Designing a minibinder against a ParE toxin from Methanosarcinales

A tyrosine on a target strand marks this site, with a proline-containing loop just before it and lysines and arginines nearby. The target is the ParE toxin of a parDE type II toxin-antitoxin system from Methanosarcinales, and the binder is a 92-residue miniprotein. All structures and binding effects here are computed, and would need experiments to confirm them.

Target sequence: MYEIVFTRKASNSVKLFQKSHKEKLKETLIKLRENPFICPYKKINGETNIYRIRIGKYRVIYEVNNDRKRIVIVKIDKRNKVYEGW

Starting binder sequence: MSEYEELAAFLDARGIELSEDEIREVLRAYREIAEDDFPDLDVGDEVGPNPVRGIVRDKRVDPDDPRRVSVDIGAPDDPDGPRLRLRFENLQ

A model of the two together, with the target as the first chain:
Amino acid sequence: MYEIVFTRKASNSVKLFQKSHKEKLKETLIKLRENPFICPYKKINGETNIYRIRIGKYRVIYEVNNDRKRIVIVKIDKRNKVYEGW
Amino acid sequence: MSEYEELAAFLDARGIELSEDEIREVLRAYREIAEDDFPDLDVGDEVGPNPVRGIVRDKRVDPDDPRRVSVDIGAPDDPDGPRLRLRFENLQ
């Protein structure tokens, strides 16, 4: 199983989610812990082991470290905002 | 040929064996990526899910109707090999 770790930015974004979005995120993270590539994903070009998936209107950017069995949730934002600062 | 049959043939050519339900889930996933991200997809982009990882090999807009678009997905290691072509209307 992969360990899920949130950056401060991602953690702060989740605090603002409605309950239904928090539950959907939780369900998605459970799946990612078993298989980081189980969801429909796009790999982020120009980066190593960074991927993006969709949860409703939100995009989740995460990094996979296979050696450490760790997934870092890097950023969570609405579609247009998730790529700002990238 | 239906999109299901095209995906099934694409998977068979790659030696990937999935149940009918799994094939339909992969098709739904690929369509979700293509439709939601069409403006941001580029040739060479890697998309999932596993075990059916693919590479965007082509992205087209019908010159006579810009709402009619298509995306080709191919095998990662075989740029000249079989492709799955997804056709849809871009309603954005």

In the starting model, the binder's first strand pairs with the backbone of target Y41 and K43. Its second helix covers target P40 and presents acidic side chains to target R52, R54 and R59. Each step makes substitutions in the current lead, initially this design, and is compared with that lead.

Step 1 combines D45T and G48I in the first strand. Binder D45 forms a salt bridge with target K42 and a hydrogen bond with target N45, while binder G48 pairs with the backbone of target Y41. Predicted binding is reduced, and the variant has no reliable bound model. Either the lost charge or the added bulk could be responsible.

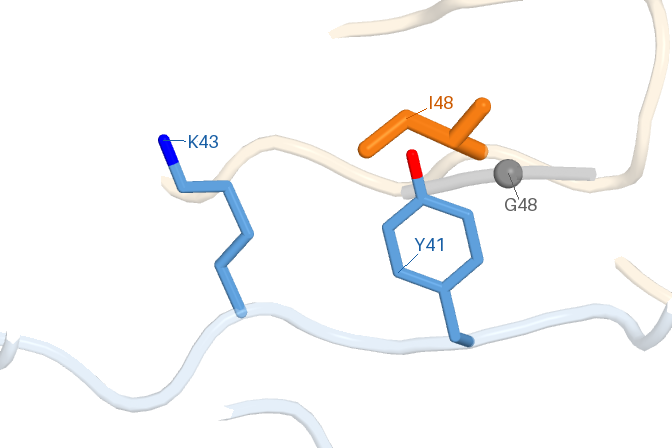
G48I near target Y41 and K43, with the old side chain gray, the new one orange and target residues blue, as in all close-ups. Throughout, dashed lines are the polar contacts of just the one model drawn; a bond that most other predictions lack is treated as absent in the text.

Step 2 tests E46Q. Binder E46 hydrogen-bonds to target Y41, rests against Y41 and K43, and pairs with the K43 backbone. Predicted binding is essentially unchanged, so the lead keeps E46. The glutamine retains the K43 contacts but lets go of Y41, which binder N50 now touches. The negative charge appears dispensable here.

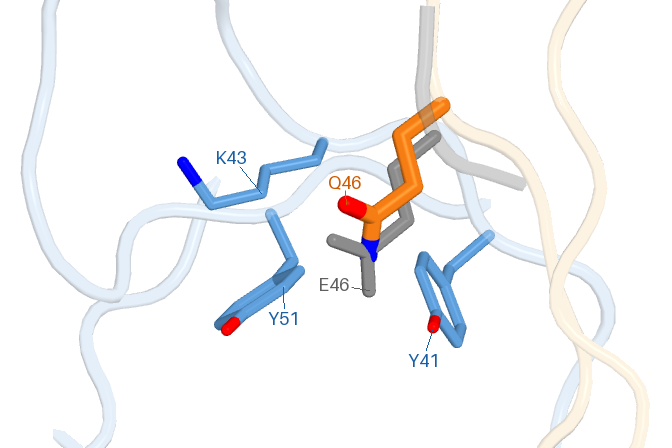
E46Q with target Y41, K43 and Y51.

Step 3 brings together E32D, L41K and E46Q. Binder E32 forms a salt bridge with target R54, binder L41 grazes target K42, and binder E46 lies against target Y41 and K43. Predicted affinity decreases, and the binder's placement becomes uncertain. Since E46Q alone is tolerated, suspicion falls on the shorter acid at 32 or the new positive charge beside target K42.

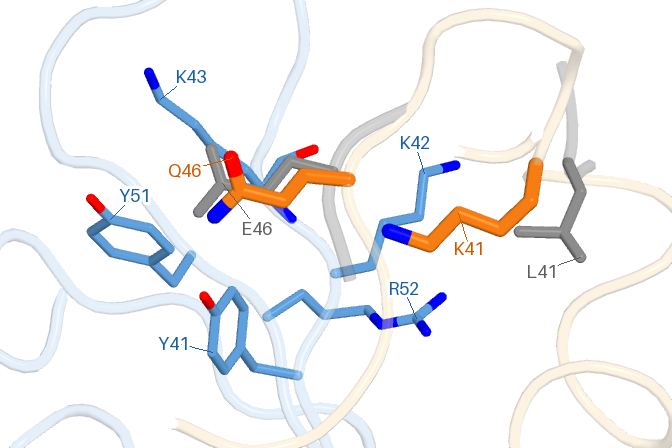
E46Q and L41K, laid onto the earlier design's pose, with target Y41, K42, K43, Y51 and R52.

Step 4 makes A29E and E32Q in the second helix, where binder A29 sits against target P40 and binder E32 pairs with target R54. The combination is predicted to be deleterious, and no dependable complex emerges. A carboxylate is probably a poor neighbour for the nonpolar proline ring, but glutamine at 32 also cannot form a salt bridge.

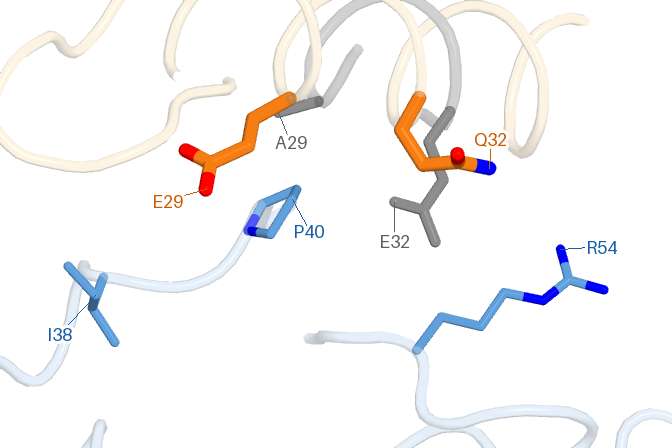
A29E and E32Q with target I38, P40 and R54.

Step 5 introduces D40K, E46L and V47Q. Binder D40 makes a backbone hydrogen bond to target K42, binder E46 contacts target Y41 and K43, and binder V47 brushes target Y41 and K42. The set is expected to reduce affinity, and it leaves the binding mode unresolved. Lysine may be repelled by this basic surface, though the strand substitutions could matter as much.

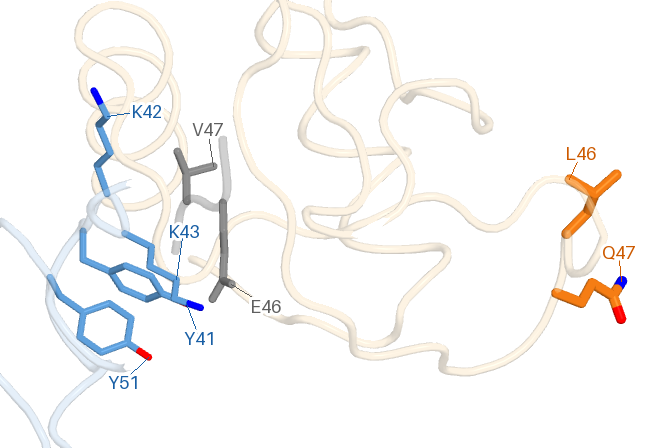
E46L and V47Q, laid onto the earlier design's pose, with target Y41, K42, K43 and Y51.

Step 6 pairs A29I, at the contact with target P40, with E46Q, beside target Y41 and K43. Predicted binding is reduced, with no trustworthy pose. Because E46Q is neutral alone, isoleucine is the likelier cause. Its branched side chain may crowd the space between helix and proline, even though it is nonpolar.

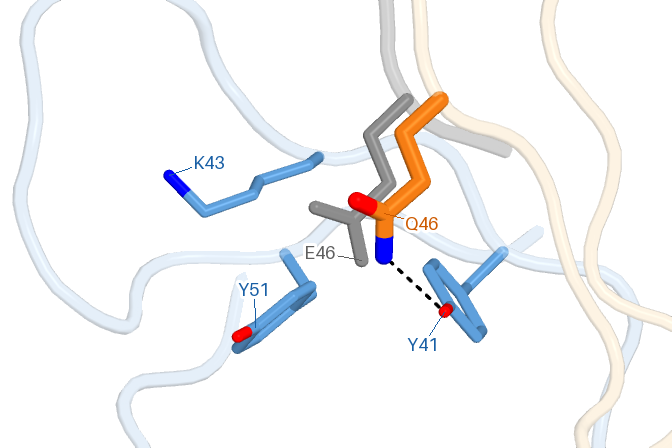
E46Q beside target Y41, K43 and Y51.

Step 7 makes the single substitution G48N, at the glycine that pairs with the backbone of target Y41. Predicted affinity decreases, and the binder cannot be placed with confidence. Asparagine could in principle make the same backbone bonds, so the likely difficulty is room for its side chain or a backbone shape that suits glycine.

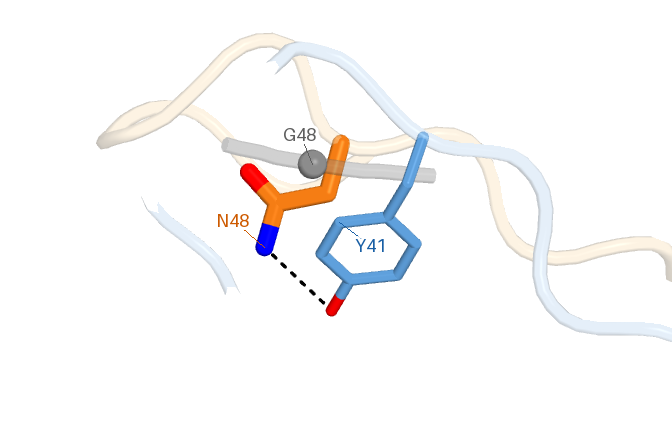
G48N with target Y41.

Step 8 is E46D, shortening the binder side chain that reaches target Y41 and lies along K43. It is predicted to be deleterious, and yields no convincing bound structure. Aspartate keeps the charge yet fares worse than glutamine. It has less reach and generally favors strands less, which may disturb the pairing with target K43.

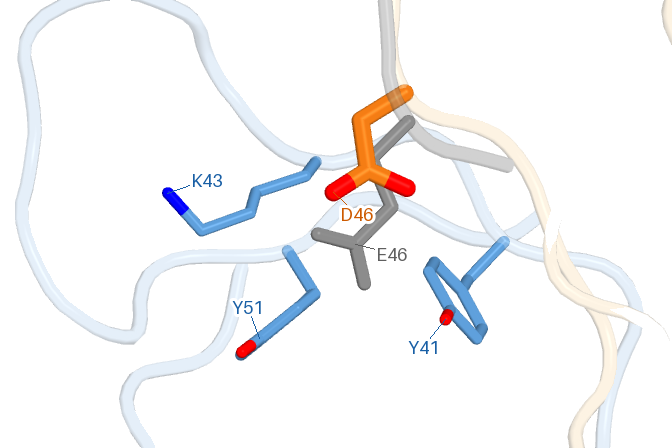
E46D with target Y41, K43 and Y51.

Step 9 tests P49Y. Binder P49, in the first strand, only skims the target stretch from F37 to Y41. Predicted binding is greatly improved, and this variant becomes the current lead. The tyrosine settles against target I38, C39 and P40. Its ring probably covers nonpolar surface that proline leaves exposed, and removing proline may also ease the strand's geometry.

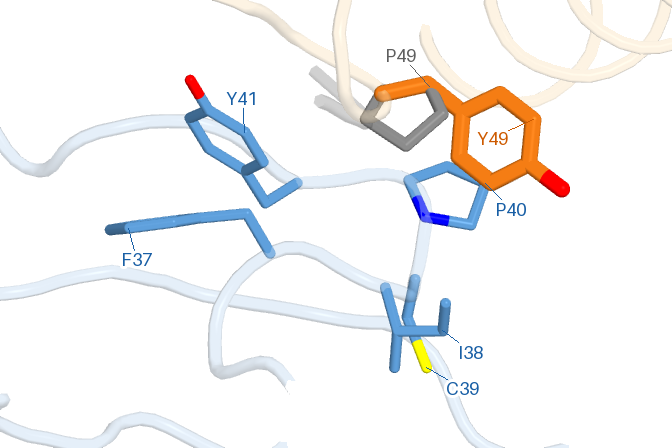
P49Y with target F37, I38, C39, P40 and Y41.

Step 10 combines I16V, P39N and R53S. Binder I16 has no consistent target contact, binder P39 grazes target R79, and binder R53 lightly touches target Y41. Predicted affinity decreases, so none is retained. V16 and N39 make no lasting contact and S53 still grazes target Y41, but binder E46 loses its hydrogen bond to that tyrosine. These small shifts do not clearly explain the result.

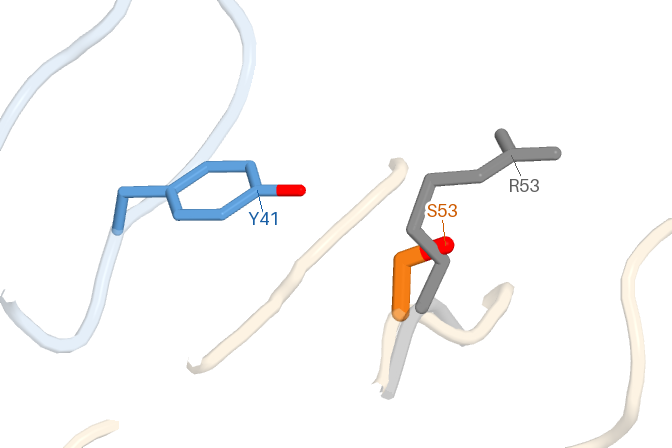
R53S with target Y41.

Step 11 places G48S at the backbone pairing with target Y41. Predicted affinity decreases sharply, and no reliable pose remains. Even a small side chain is poorly tolerated, which strengthens the inference that this position needs the compactness or backbone freedom of glycine.

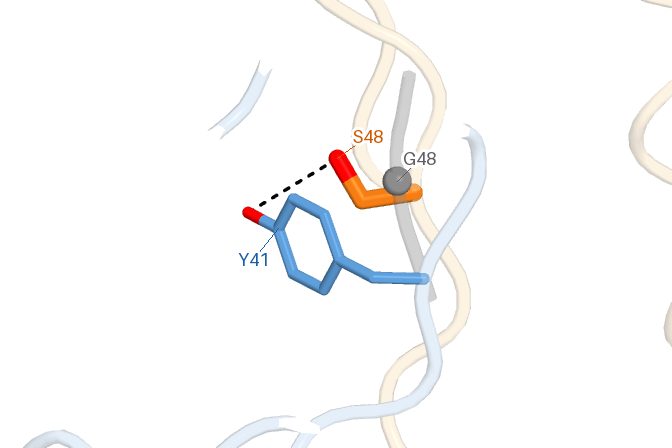
G48S with target Y41.

Step 12 joins D45E and G48L. Binder D45 lies against target K42, forms a salt bridge with it and hydrogen-bonds to target N45, while binder G48 pairs with target Y41. Predicted binding is greatly reduced, and the complex is no longer well defined. Losing the glycine could account for this alone, so little can be concluded about D45E.

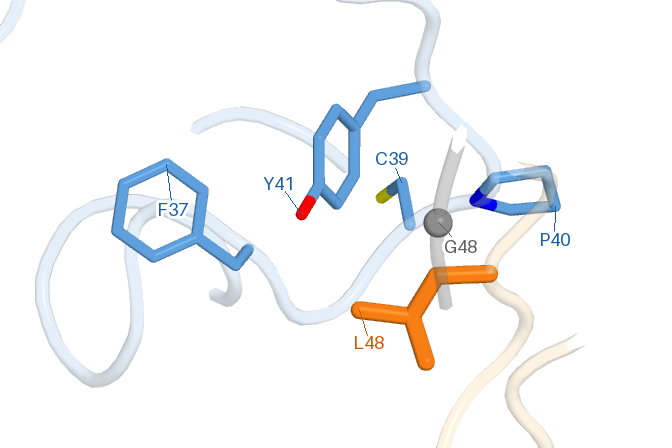
G48L with target F37, C39, P40 and Y41.

Step 13 makes L91P in the binder's terminal loop, where leucine has no persistent target contact. The substitution is predicted to be neutral and is not kept. Proline also stays clear of the target, which probably explains the tolerance. Elsewhere, binder E46 leans onto target Y41 and binder D45 eases away from target K42.

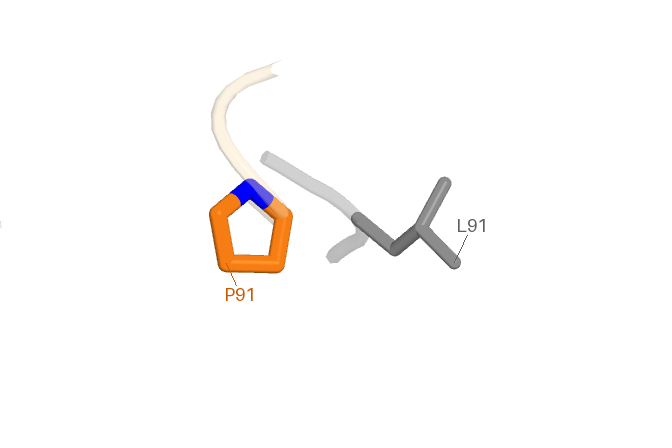
L91P, with no target residue close enough to be drawn.

Step 14 introduces R14Q, P39N and P51Q. Binder R14 and P51 make no regular target contact, and binder P39 only brushes target R79. Predicted affinity increases substantially, and all three pass into the current lead. None of the new side chains steadily touches the target. Binder N50 gains a hydrogen bond to target N35 but loses its packing against target F37. Binder E46 loses its hydrogen bond to target Y41, and binder Y49 leaves target C39.

The cause is probably indirect, perhaps a backbone relaxed by removing prolines or less positive charge near a basic target. No single substitution can be credited, and P39N also appears in the unfavorable step 10.

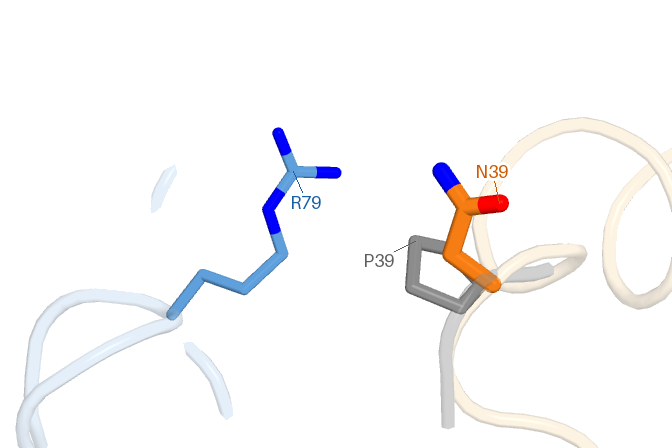
P39N with target R79.

Step 15 combines D36E, D45Q and E46W. Binder D36 rests against target R54, forms a salt bridge with it and makes a backbone hydrogen bond to target R79. Binder D45 engages target K42 and N45, and binder E46 holds target K43. The combination is expected to reduce affinity and is dropped. W46 preserves the K43 contacts, while E36 and Q45 keep only their packing against target R54 and K42, respectively. The lost polar bonds may outweigh a new salt bridge from binder D40 to target R52.

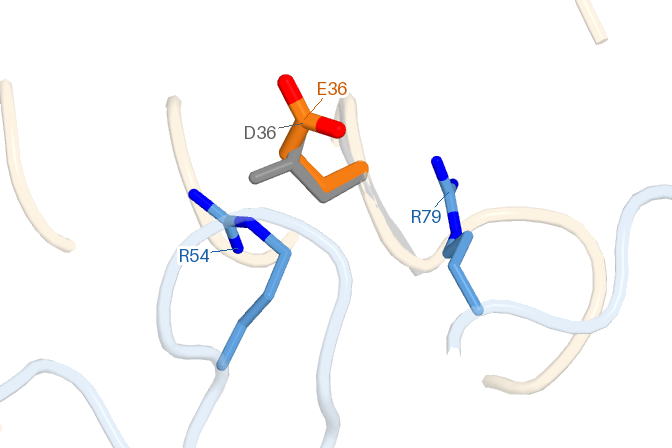
D36E with target R54 and R79.

Step 16 makes D40M and D45N. Binder D40 has a backbone hydrogen bond to target K42 and, in this lead, a salt bridge with target R59. Binder D45 still engages target K42 and N45. Predicted binding is improved, and the pair joins the current lead. M40 trades the salt bridge for contact with target Y83 and keeps the backbone bond, while binder N45 retains only the packing against target K42. Binder D36 moves from target R54 and R79 to salt bridges with R52 and R59, and binder I33 reaches target Y41.

Methionine's flexible, nonpolar chain plausibly suits the tyrosine ring, with D36 taking over the charge pairing, though the two substitutions are not tested separately.

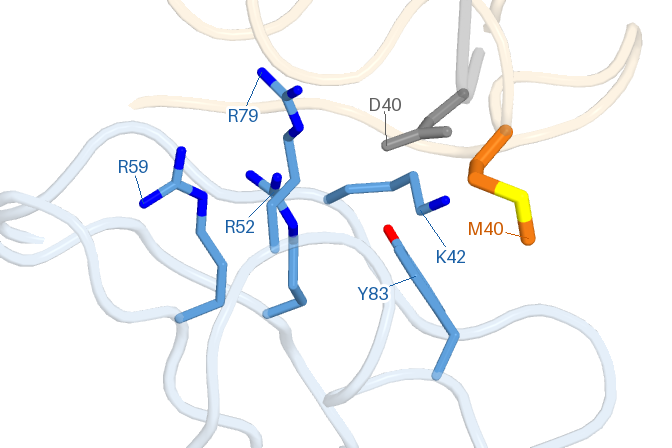
D40M with target K42, R52, R59, R79 and Y83.

Step 17 tests Y49W, at the binder tyrosine lying against target I38 and P40. Predicted binding is about the same, and Y49 stays. Tryptophan covers target C39 and P40 and hydrogen-bonds to the I38 backbone, while binder E46 gains contact with target Y41. Either aromatic ring seems able to serve this patch.

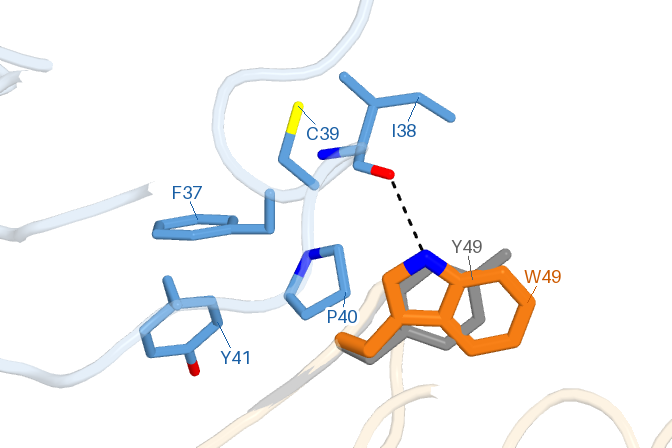
Y49W with target F37, I38, C39, P40 and Y41.

Step 18 makes A29F, at the binder alanine facing target P40. It is predicted to be strongly deleterious. Phenylalanine still touches the proline, and binder Y49 regains target C39. However, binder I33 loses target Y41, and binder D37 loses its salt bridge with target K42 and its packing against target R52. The large ring probably wedges the helix out of position.

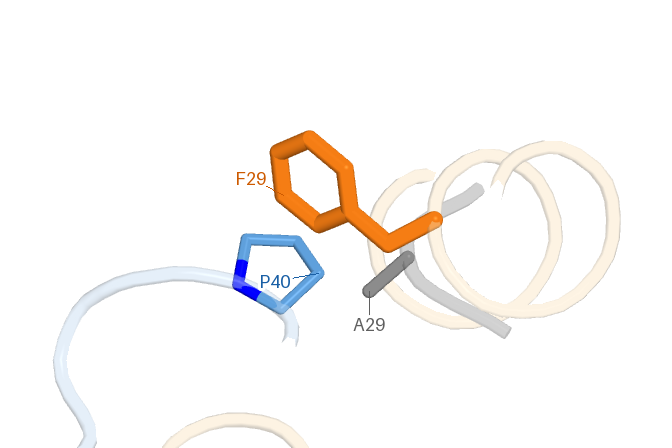
A29F with target P40.

The best design overall is the lead from step 16, carrying R14Q, P39N, D40M, D45N, P49Y and P51Q. Its predicted binding is greatly improved over the start, and its interface is modelled with confidence.

Final binder sequence: MSEYEELAAFLDAQGIELSEDEIREVLRAYREIAEDDFNMLDVGNEVGYNQVRGIVRDKRVDPDDPRRVSVDIGAPDDPDGPRLRLRFENLQ

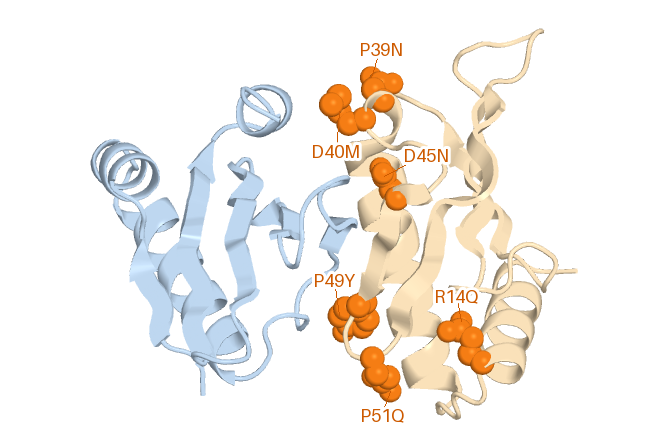
The whole final complex, with the target pale blue, the binder pale orange and side chains that differ from the start as orange spheres.

For this target, the predictions favor a binder strand paired with the backbone of target Y41 and K43. Binder position 48 is best left as glycine, since every variant replacing it loses a reliable pose. Position 46 accepts glutamate or glutamine, but aspartate is disfavored. Position 49 wants an aromatic ring against the target loop from I38 to P40, the clearest predicted gain from a single substitution. Next to it, binder N50 ties into target N35 and the F37 backbone.

On the second helix, the predictions favor a small alanine at 29 against target P40, with I33 covering P40 and Y41. Aspartates at binder 36 and 37 meet the basic cluster of target K42, R52 and R59. Methionine at binder 40, reaching target Y83, is favored together with asparagine at 45, so not every acid needs to be kept. Avoid bulk at 29 and any side chain at 48, and be cautious with lysines near target K42, although that evidence comes only from combined substitutions.